Biochemist: Which surface of this Mycoplasmatota thiol peroxidase does the minibinder cover?

Target: MQVLFKNKLTNLLGTELKVGDKFPDFKAVDNNLEDFDSKTIKGQRRLIFSIPSIDTGVCEMETTKFFHYFESKENPVVVISQDLPFALKRWCATKESEKVKTLSEFRHHDFANKTGTMLEGIGLLARACFVVDADDTILHVEYCANTHDEPNYKEIFKFFE

Starting binder: SKEERAARFRRRMRRWGERRIRNADFSEFDFANPEGMSVEAKKAAFRARNERFMRDIDEIDAR

Here is the predicted structure of the unmutated complex.
Amino acid sequence: MQVLFKNKLTNLLGTELKVGDKFPDFKAVDNNLEDFDSKTIKGQRRLIFSIPSIDTGVCEMETTKFFHYFESKENPVVVISQDLPFALKRWCATKESEKVKTLSEFRHHDFANKTGTMLEGIGLLARACFVVDADDTILHVEYCANTHDEPNYKEIFKFFE
Amino acid sequence: SKEERAARFRRRMRRWGERRIRNADFSEFDFANPEGMSVEAKKAAFRARNERFMRDIDEIDAR
């Protein structure tokens, strides 16, 4: 699968996921450099999304919107990027929300390989969104065709009404 | 109150966007076709995105 990165077609590496697939277990690193295991957020309908980097305006707007929407919801929401945990921690410190969960996979590409989100030759994750049900069934998946474009928020939010 | 929290959040987000525009604090990801764009073109494009962002926040708060 290919997406536009800086207006050039770029391959996504890893296993592309589709509606109806089971979302894979994955490991990442939290803001304190401790291992995060995705099994800890199972059992509820949840949003898992990837961004290229929190250090960009578009990624910050997307992440802010998602966490703002979910502030009043019980559903887990996590964002994953190749940002270092230190950068993610600084970003989280600027937010007035206990809901914010930012994850890094700077050491490994476990999430990227299992979800088909690695931008080949770039070392950043594509902009992608996965709505995952309590039984791990994928209900909605979006790989943004242009990395510059934000996901379809209205279609995603319908699953959490 | 919920209204007070929403208003405070909205003011903070507006200040954030205005500061980025004023300082031209943009990444190459903030534009679809950044090659050859002037600073003024980048400011105009980011202002349009920031206006959409503020409307989206208002829509979320309106439920």

Structural biologist: The binder's two helices cover the target helix bearing M61 and H68, while its connecting loop reaches target F5, T56 and H148. All structures and binding changes here are computed, not measured.

Biochemist: Are the binder edits A24I, E28P and F31V likely to strengthen binding?

Structural biologist: No, they probably weaken it greatly. Originally, A24 has no steady contact, E28 touches target K6, and F31's backbone hydrogen-bonds to target H148. The mutant has no reliable pose to reveal the cause.

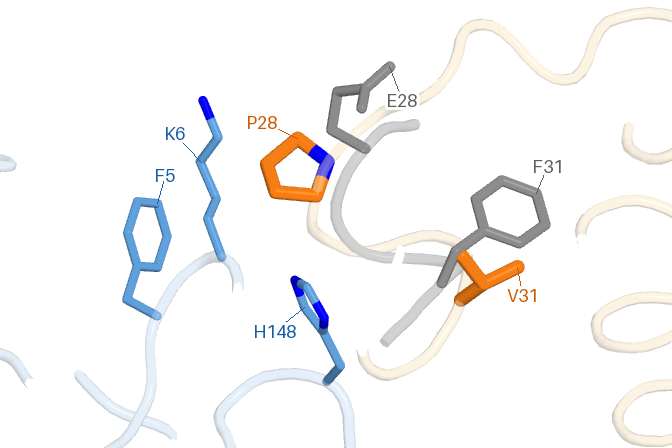
E28P and F31V near target F5, K6 and H148, with old side chains gray, new ones orange and target residues blue. Dashes in these pictures mark polar contacts in a single prediction; a bond that most other predictions lack is treated as absent in the text.

Biochemist: How's binding affected by F9L and R63K?

Structural biologist: Positively, the model predicts; this becomes the baseline. Leucine, on the first helix, covers target T64 and H68 as phenylalanine did, and position 63 stays unengaged. Binder R20 trades its salt bridge with target E60 for a hydrogen bond to D55's backbone. The smaller leucine may settle better, but neither edit is isolated.

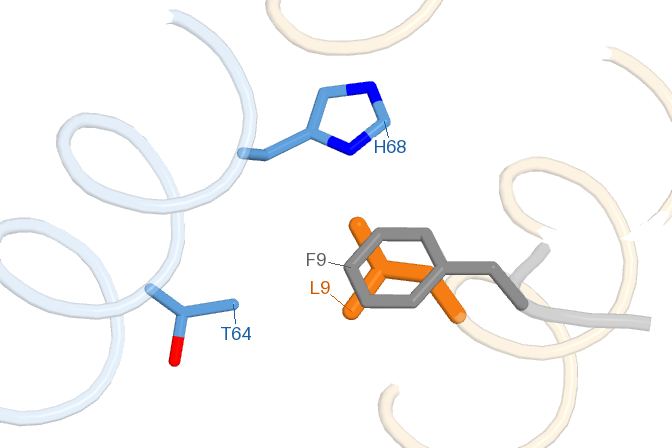
F9L beside target T64 and H68.

Biochemist: Do F29E, D61N and K63R cost us any binding?

Structural biologist: Yes, a large loss is predicted, and the pose shifts. Loop residue F29 nestles among target F5, P52, T56, L124 and T147; glutamate reaches only K6, probably because a charge suits that largely nonpolar pocket poorly. N61 loses the hydrogen bond to target H68, though R63 pairs with target E161.

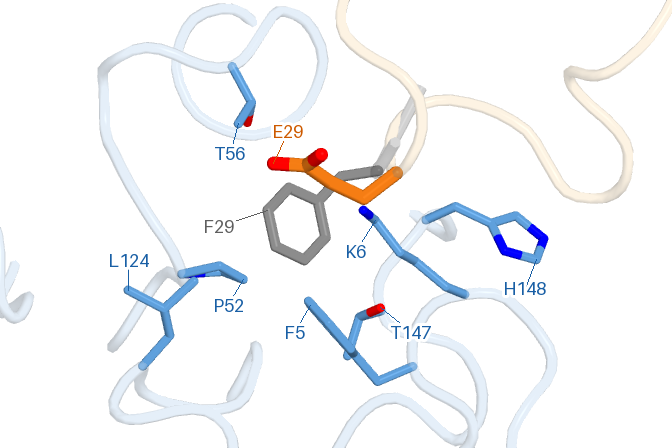
F29E with target F5, K6, P52 and T147.

Biochemist: Which direction does affinity move with A6Y, L9F and F26Q?

Structural biologist: Sharply downward, by prediction. Y6 leans on target H68, which alanine only grazed, F9 keeps leucine's partners, and position 26 stays unengaged. Two rings beside H68 might crowd the helix, but the contacts don't settle it.

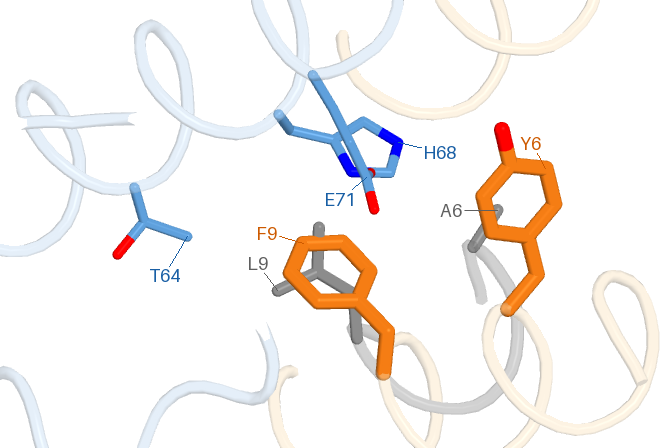
L9F and A6Y near target T64, H68 and E71.

Biochemist: Rate F29N with D30N.

Structural biologist: Very harmful, most likely, with no dependable pose. Besides removing F29's ring, this neutralizes D30, which hydrogen-bonds to the backbone of target G57 and V58. A carboxylate suits exposed amides at a helix's start, so either edit could matter.

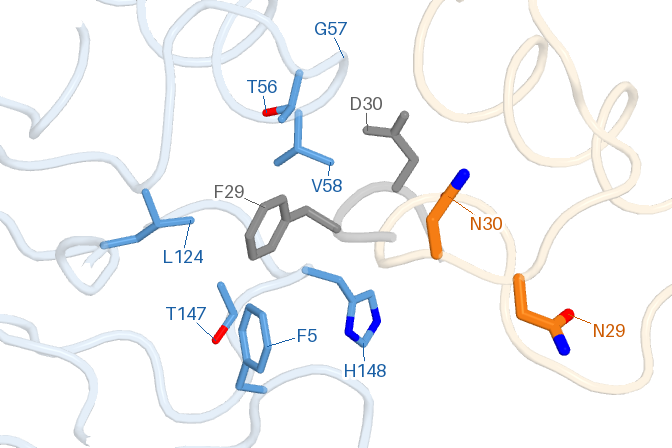
F29N and D30N laid onto the baseline pose, near target F5, G57 and V58.

Biochemist: Are S27T, D30I and I57D likely to strengthen binding?

Structural biologist: No, they probably weaken it severely; the placement becomes uncertain. Binder S27 rests on target T56, and I57 on target H68. Isoleucine cannot reproduce D30's side-chain hydrogen bonds, while aspartate puts charge where I57 offered nonpolar packing.

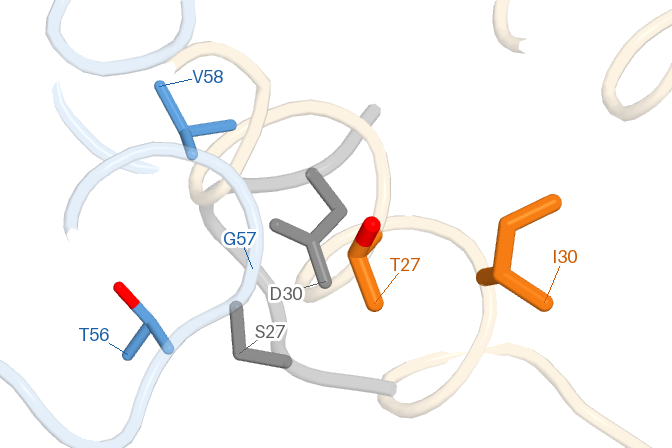
D30I and S27T laid onto the baseline pose, beside target T56, G57 and V58.

Biochemist: How's binding affected by W16H and F29E?

Structural biologist: Very negatively in the prediction, which finds no convincing arrangement. Binder W16 spreads over target G57, E60 and M61. Histidine is smaller and more polar, so two aromatic anchors plausibly suffer together.

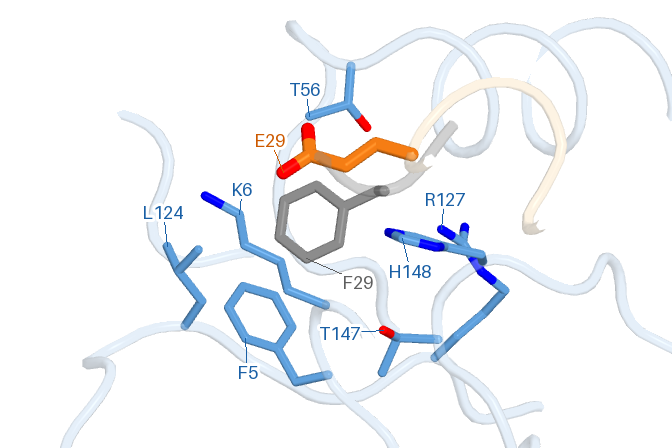
F29E near target F5, T56 and T147.

Biochemist: Do R49K, F53M and I60L cost us anything?

Structural biologist: Yes, much predicted binding is lost, along with any trustworthy pose. On the second helix, R49 bonds to target H148 and E150, F53 covers target M61, T64 and K65, and I60 meets target H68 and Y69. Lysine keeps the charge but may not span arginine's network.

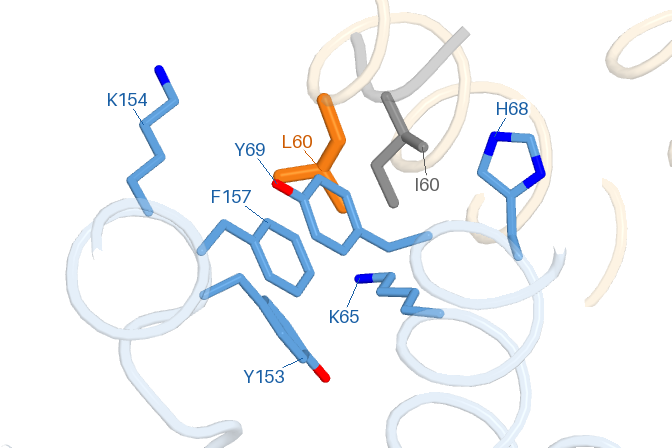
I60L near target K65, H68 and Y69.

Biochemist: Which direction does affinity move with L9Q and R12D?

Structural biologist: Far downward, the model says, with no settled pose. Binder R12 sits near target K95, so reversing its charge looks attractive, but target E96 could repel aspartate. Glutamine also makes L9's contact with target T64 and H68 polar.

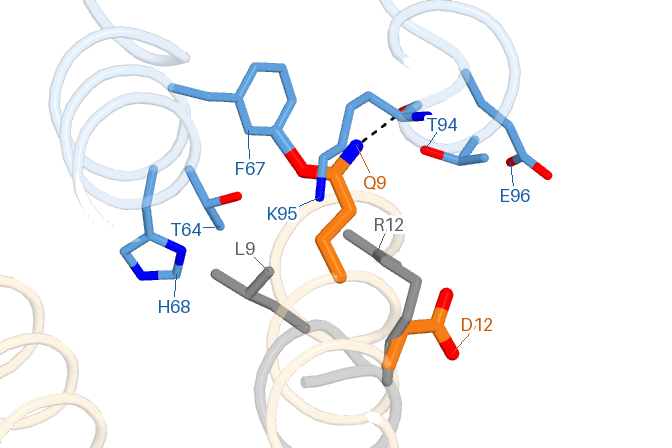
L9Q and R12D near target H68, K95 and E96.

Biochemist: Rate R20D, D56R and E59P.

Structural biologist: Strongly harmful, most likely; no credible pose emerges. Aspartate cannot donate R20's hydrogen bond to target D55, and arginine replaces D56's salt bridge to target K65 with like charges. Position 59 hardly meets the target, but proline could disrupt its helix.

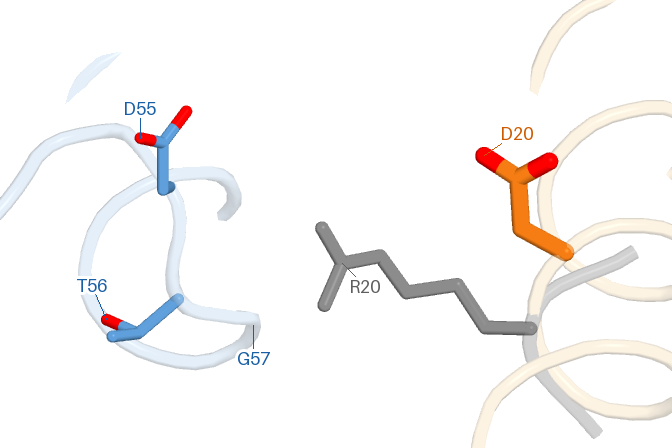
R20D laid onto the baseline pose, near target D55, T56 and G57.

Biochemist: Are E28P, F31V and N50F likely to strengthen binding?

Structural biologist: Yes, likely, and all join the baseline. P28 still touches target K6, V31 grazes target H148 as before, and F50 contacts target M61 less than asparagine did. Contacts don't explain the gain; proline may stiffen the loop. The same loop pair fared badly alongside A24I, so context matters.

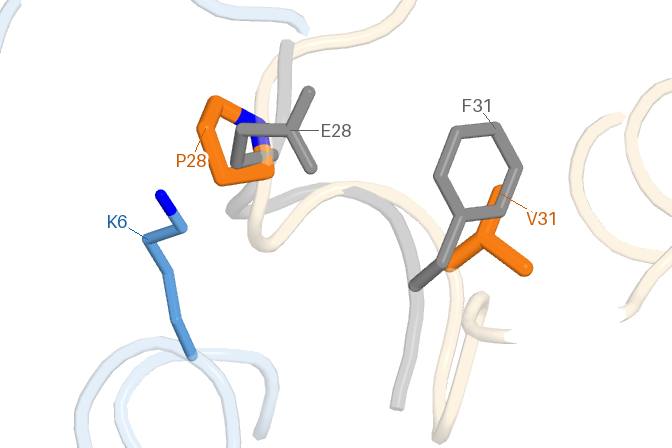
E28P and F31V with target K6.

Biochemist: How's binding affected by F53T, R55A and D61H?

Structural biologist: Positively, by prediction, so these carry forward. T53 keeps only target M61 of phenylalanine's partners, position 55 stays unengaged, and H61 preserves the hydrogen bond to target H68. Binder L9 gains target F67, and binder M13 gains target M61. Less bulk may let the helices settle, though credit can't be assigned.

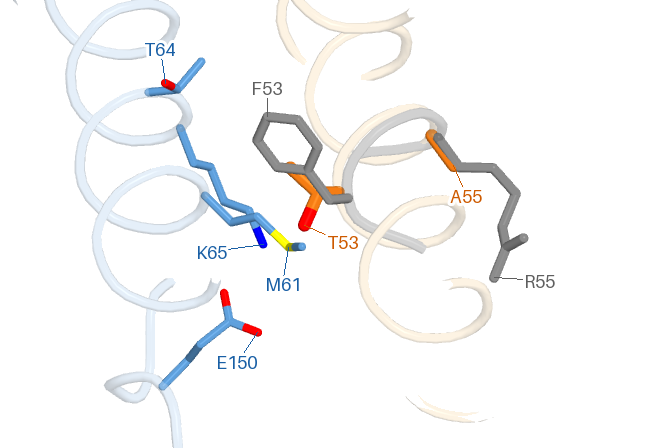
F53T and R55A near target M61, T64 and K65.

Biochemist: Do M13Y and H61L cost us any binding?

Structural biologist: Yes, a great deal, the model predicts. Y13 adds target E60 to methionine's partners, M61 and T64, but binder W16 loses M61, suggesting crowding. Leucine cannot keep H61's hydrogen bond to target H68.

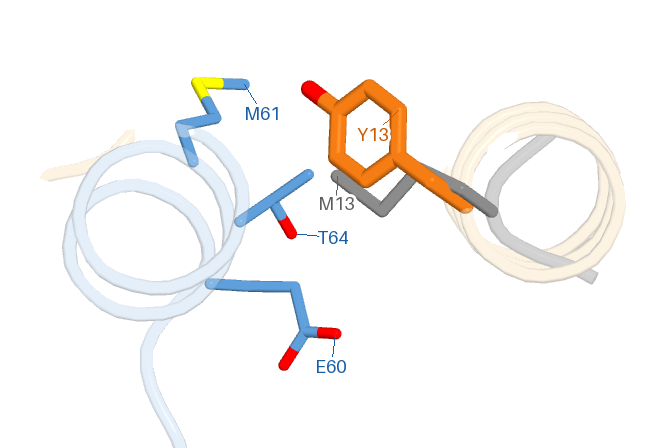
M13Y beside target E60, M61 and T64.

Biochemist: Which direction does affinity move with R5S, A32L and T53Y?

Structural biologist: Steeply downward in the model, leaving the pose unresolved. Serine removes R5's salt bridge with target E71. The other edits add bulk where A32 meets target H148 and T53 meets target M61, though phenylalanine previously fitted at 53.

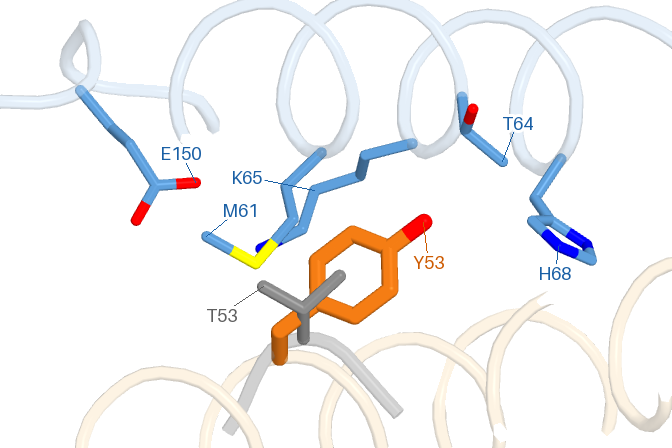
T53Y near target M61, T64 and K65.

Biochemist: Rate R12T, D30T and V31L.

Structural biologist: Very harmful, most likely. T12 loses arginine's salt bridge to target E96 and hydrogen bond to target T94's backbone. T30 still bonds to target G57 but no longer to V58, and position 31 still skims target H148. The lost polar links probably matter.

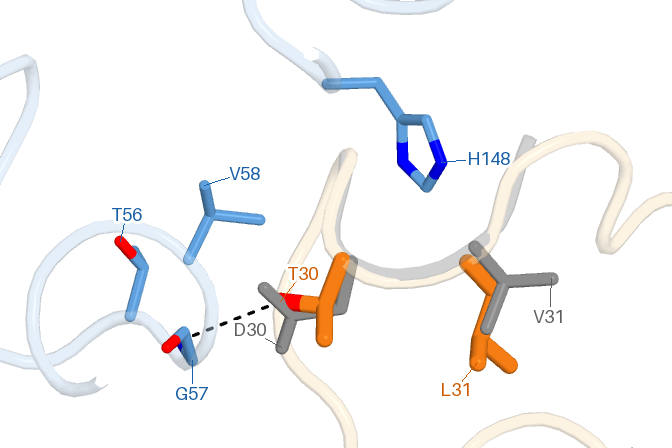
D30T and V31L near target G57, V58 and H148.

Biochemist: Are D56E and I60E likely to strengthen binding?

Structural biologist: No, they probably weaken it substantially. Binder E56 retains the salt bridge to target K65, but glutamate at 60 scarcely reaches target H68 and Y69, where isoleucine packed. That makes I60E the likelier cause.

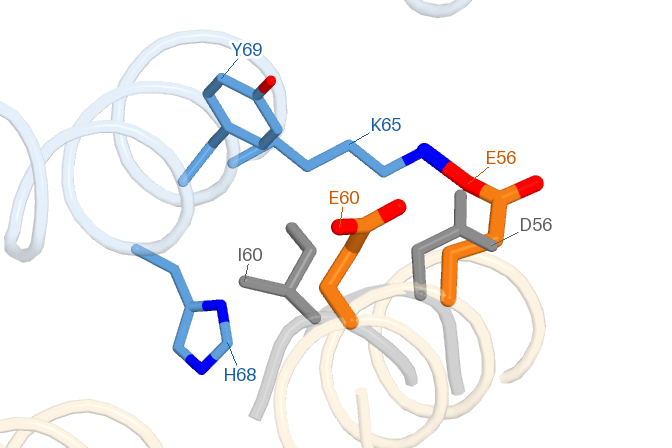
I60E and D56E beside target K65, H68 and Y69.

Biochemist: How's binding affected by W16R, F29Y and R49N?

Structural biologist: Negatively, the model predicts, so the baseline stands. Y29 keeps the pocket, adding contact with target C59 and a hydrogen bond to T56. However, R16 trades tryptophan's packing for a salt bridge to target E60, uncomfortably near K95, and N49 loses target H148 and E150. Those losses may outweigh any benefit from tyrosine.

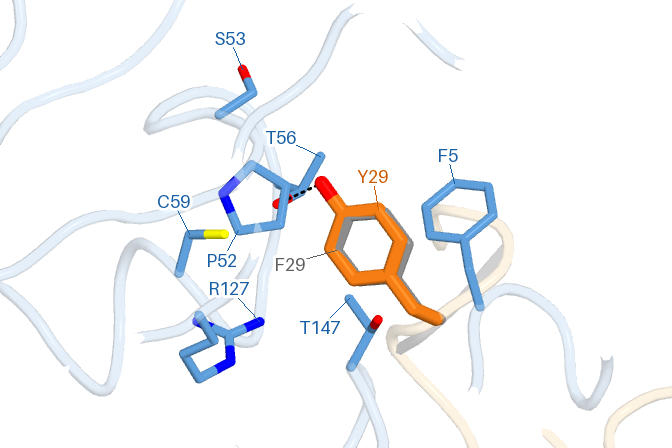
F29Y among target F5, P52, T56 and C59.

Biochemist: Which design comes out best?

Structural biologist: The one combining F9L, E28P, F31V, N50F, F53T, R55A, D61H and R63K. It has a confidently modelled interface and far better predicted binding than the start.

Final binder: SKEERAARLRRRMRRWGERRIRNADFSPFDVANPEGMSVEAKKAAFRARFERTMADIDEIHAK

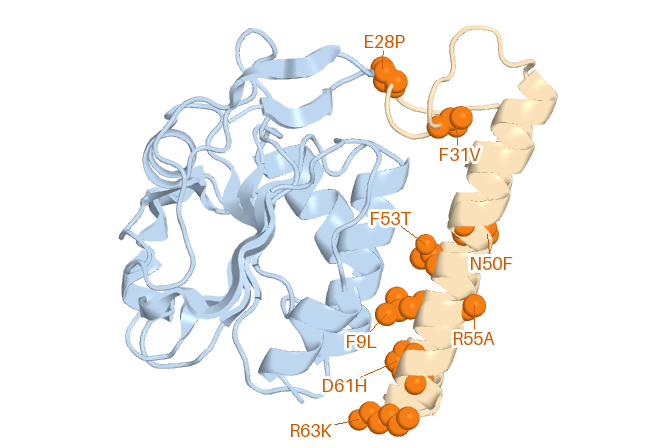
The final complex, with the target pale blue, the binder pale orange and changed side chains as orange spheres.

Biochemist: What does this target want from a binder?

Structural biologist: Every mutant combines edits, so individual preferences are inferred. In the loop, the predictions favor an aromatic at 29 for the target's F5 pocket and aspartate at 30 for its G57 and V58 backbone.

On the first helix, they favor leucine at 9, methionine at 13 and tryptophan at 16 for packing, with arginines at 5, 8 and 12 facing target E71 and E96, and at 20 reaching target D55.

On the second, they favor arginine at 49 for target H148 and E150, compact threonine at 53 against target M61, and aspartate at 56 for target K65. Around target H68, they favor isoleucines at 57 and 60 and a hydrogen-bonding side chain at 61.

They argue against charging the nonpolar anchors, reversing salt bridges, putting proline within a helix, or adding bulk at 13 and 32.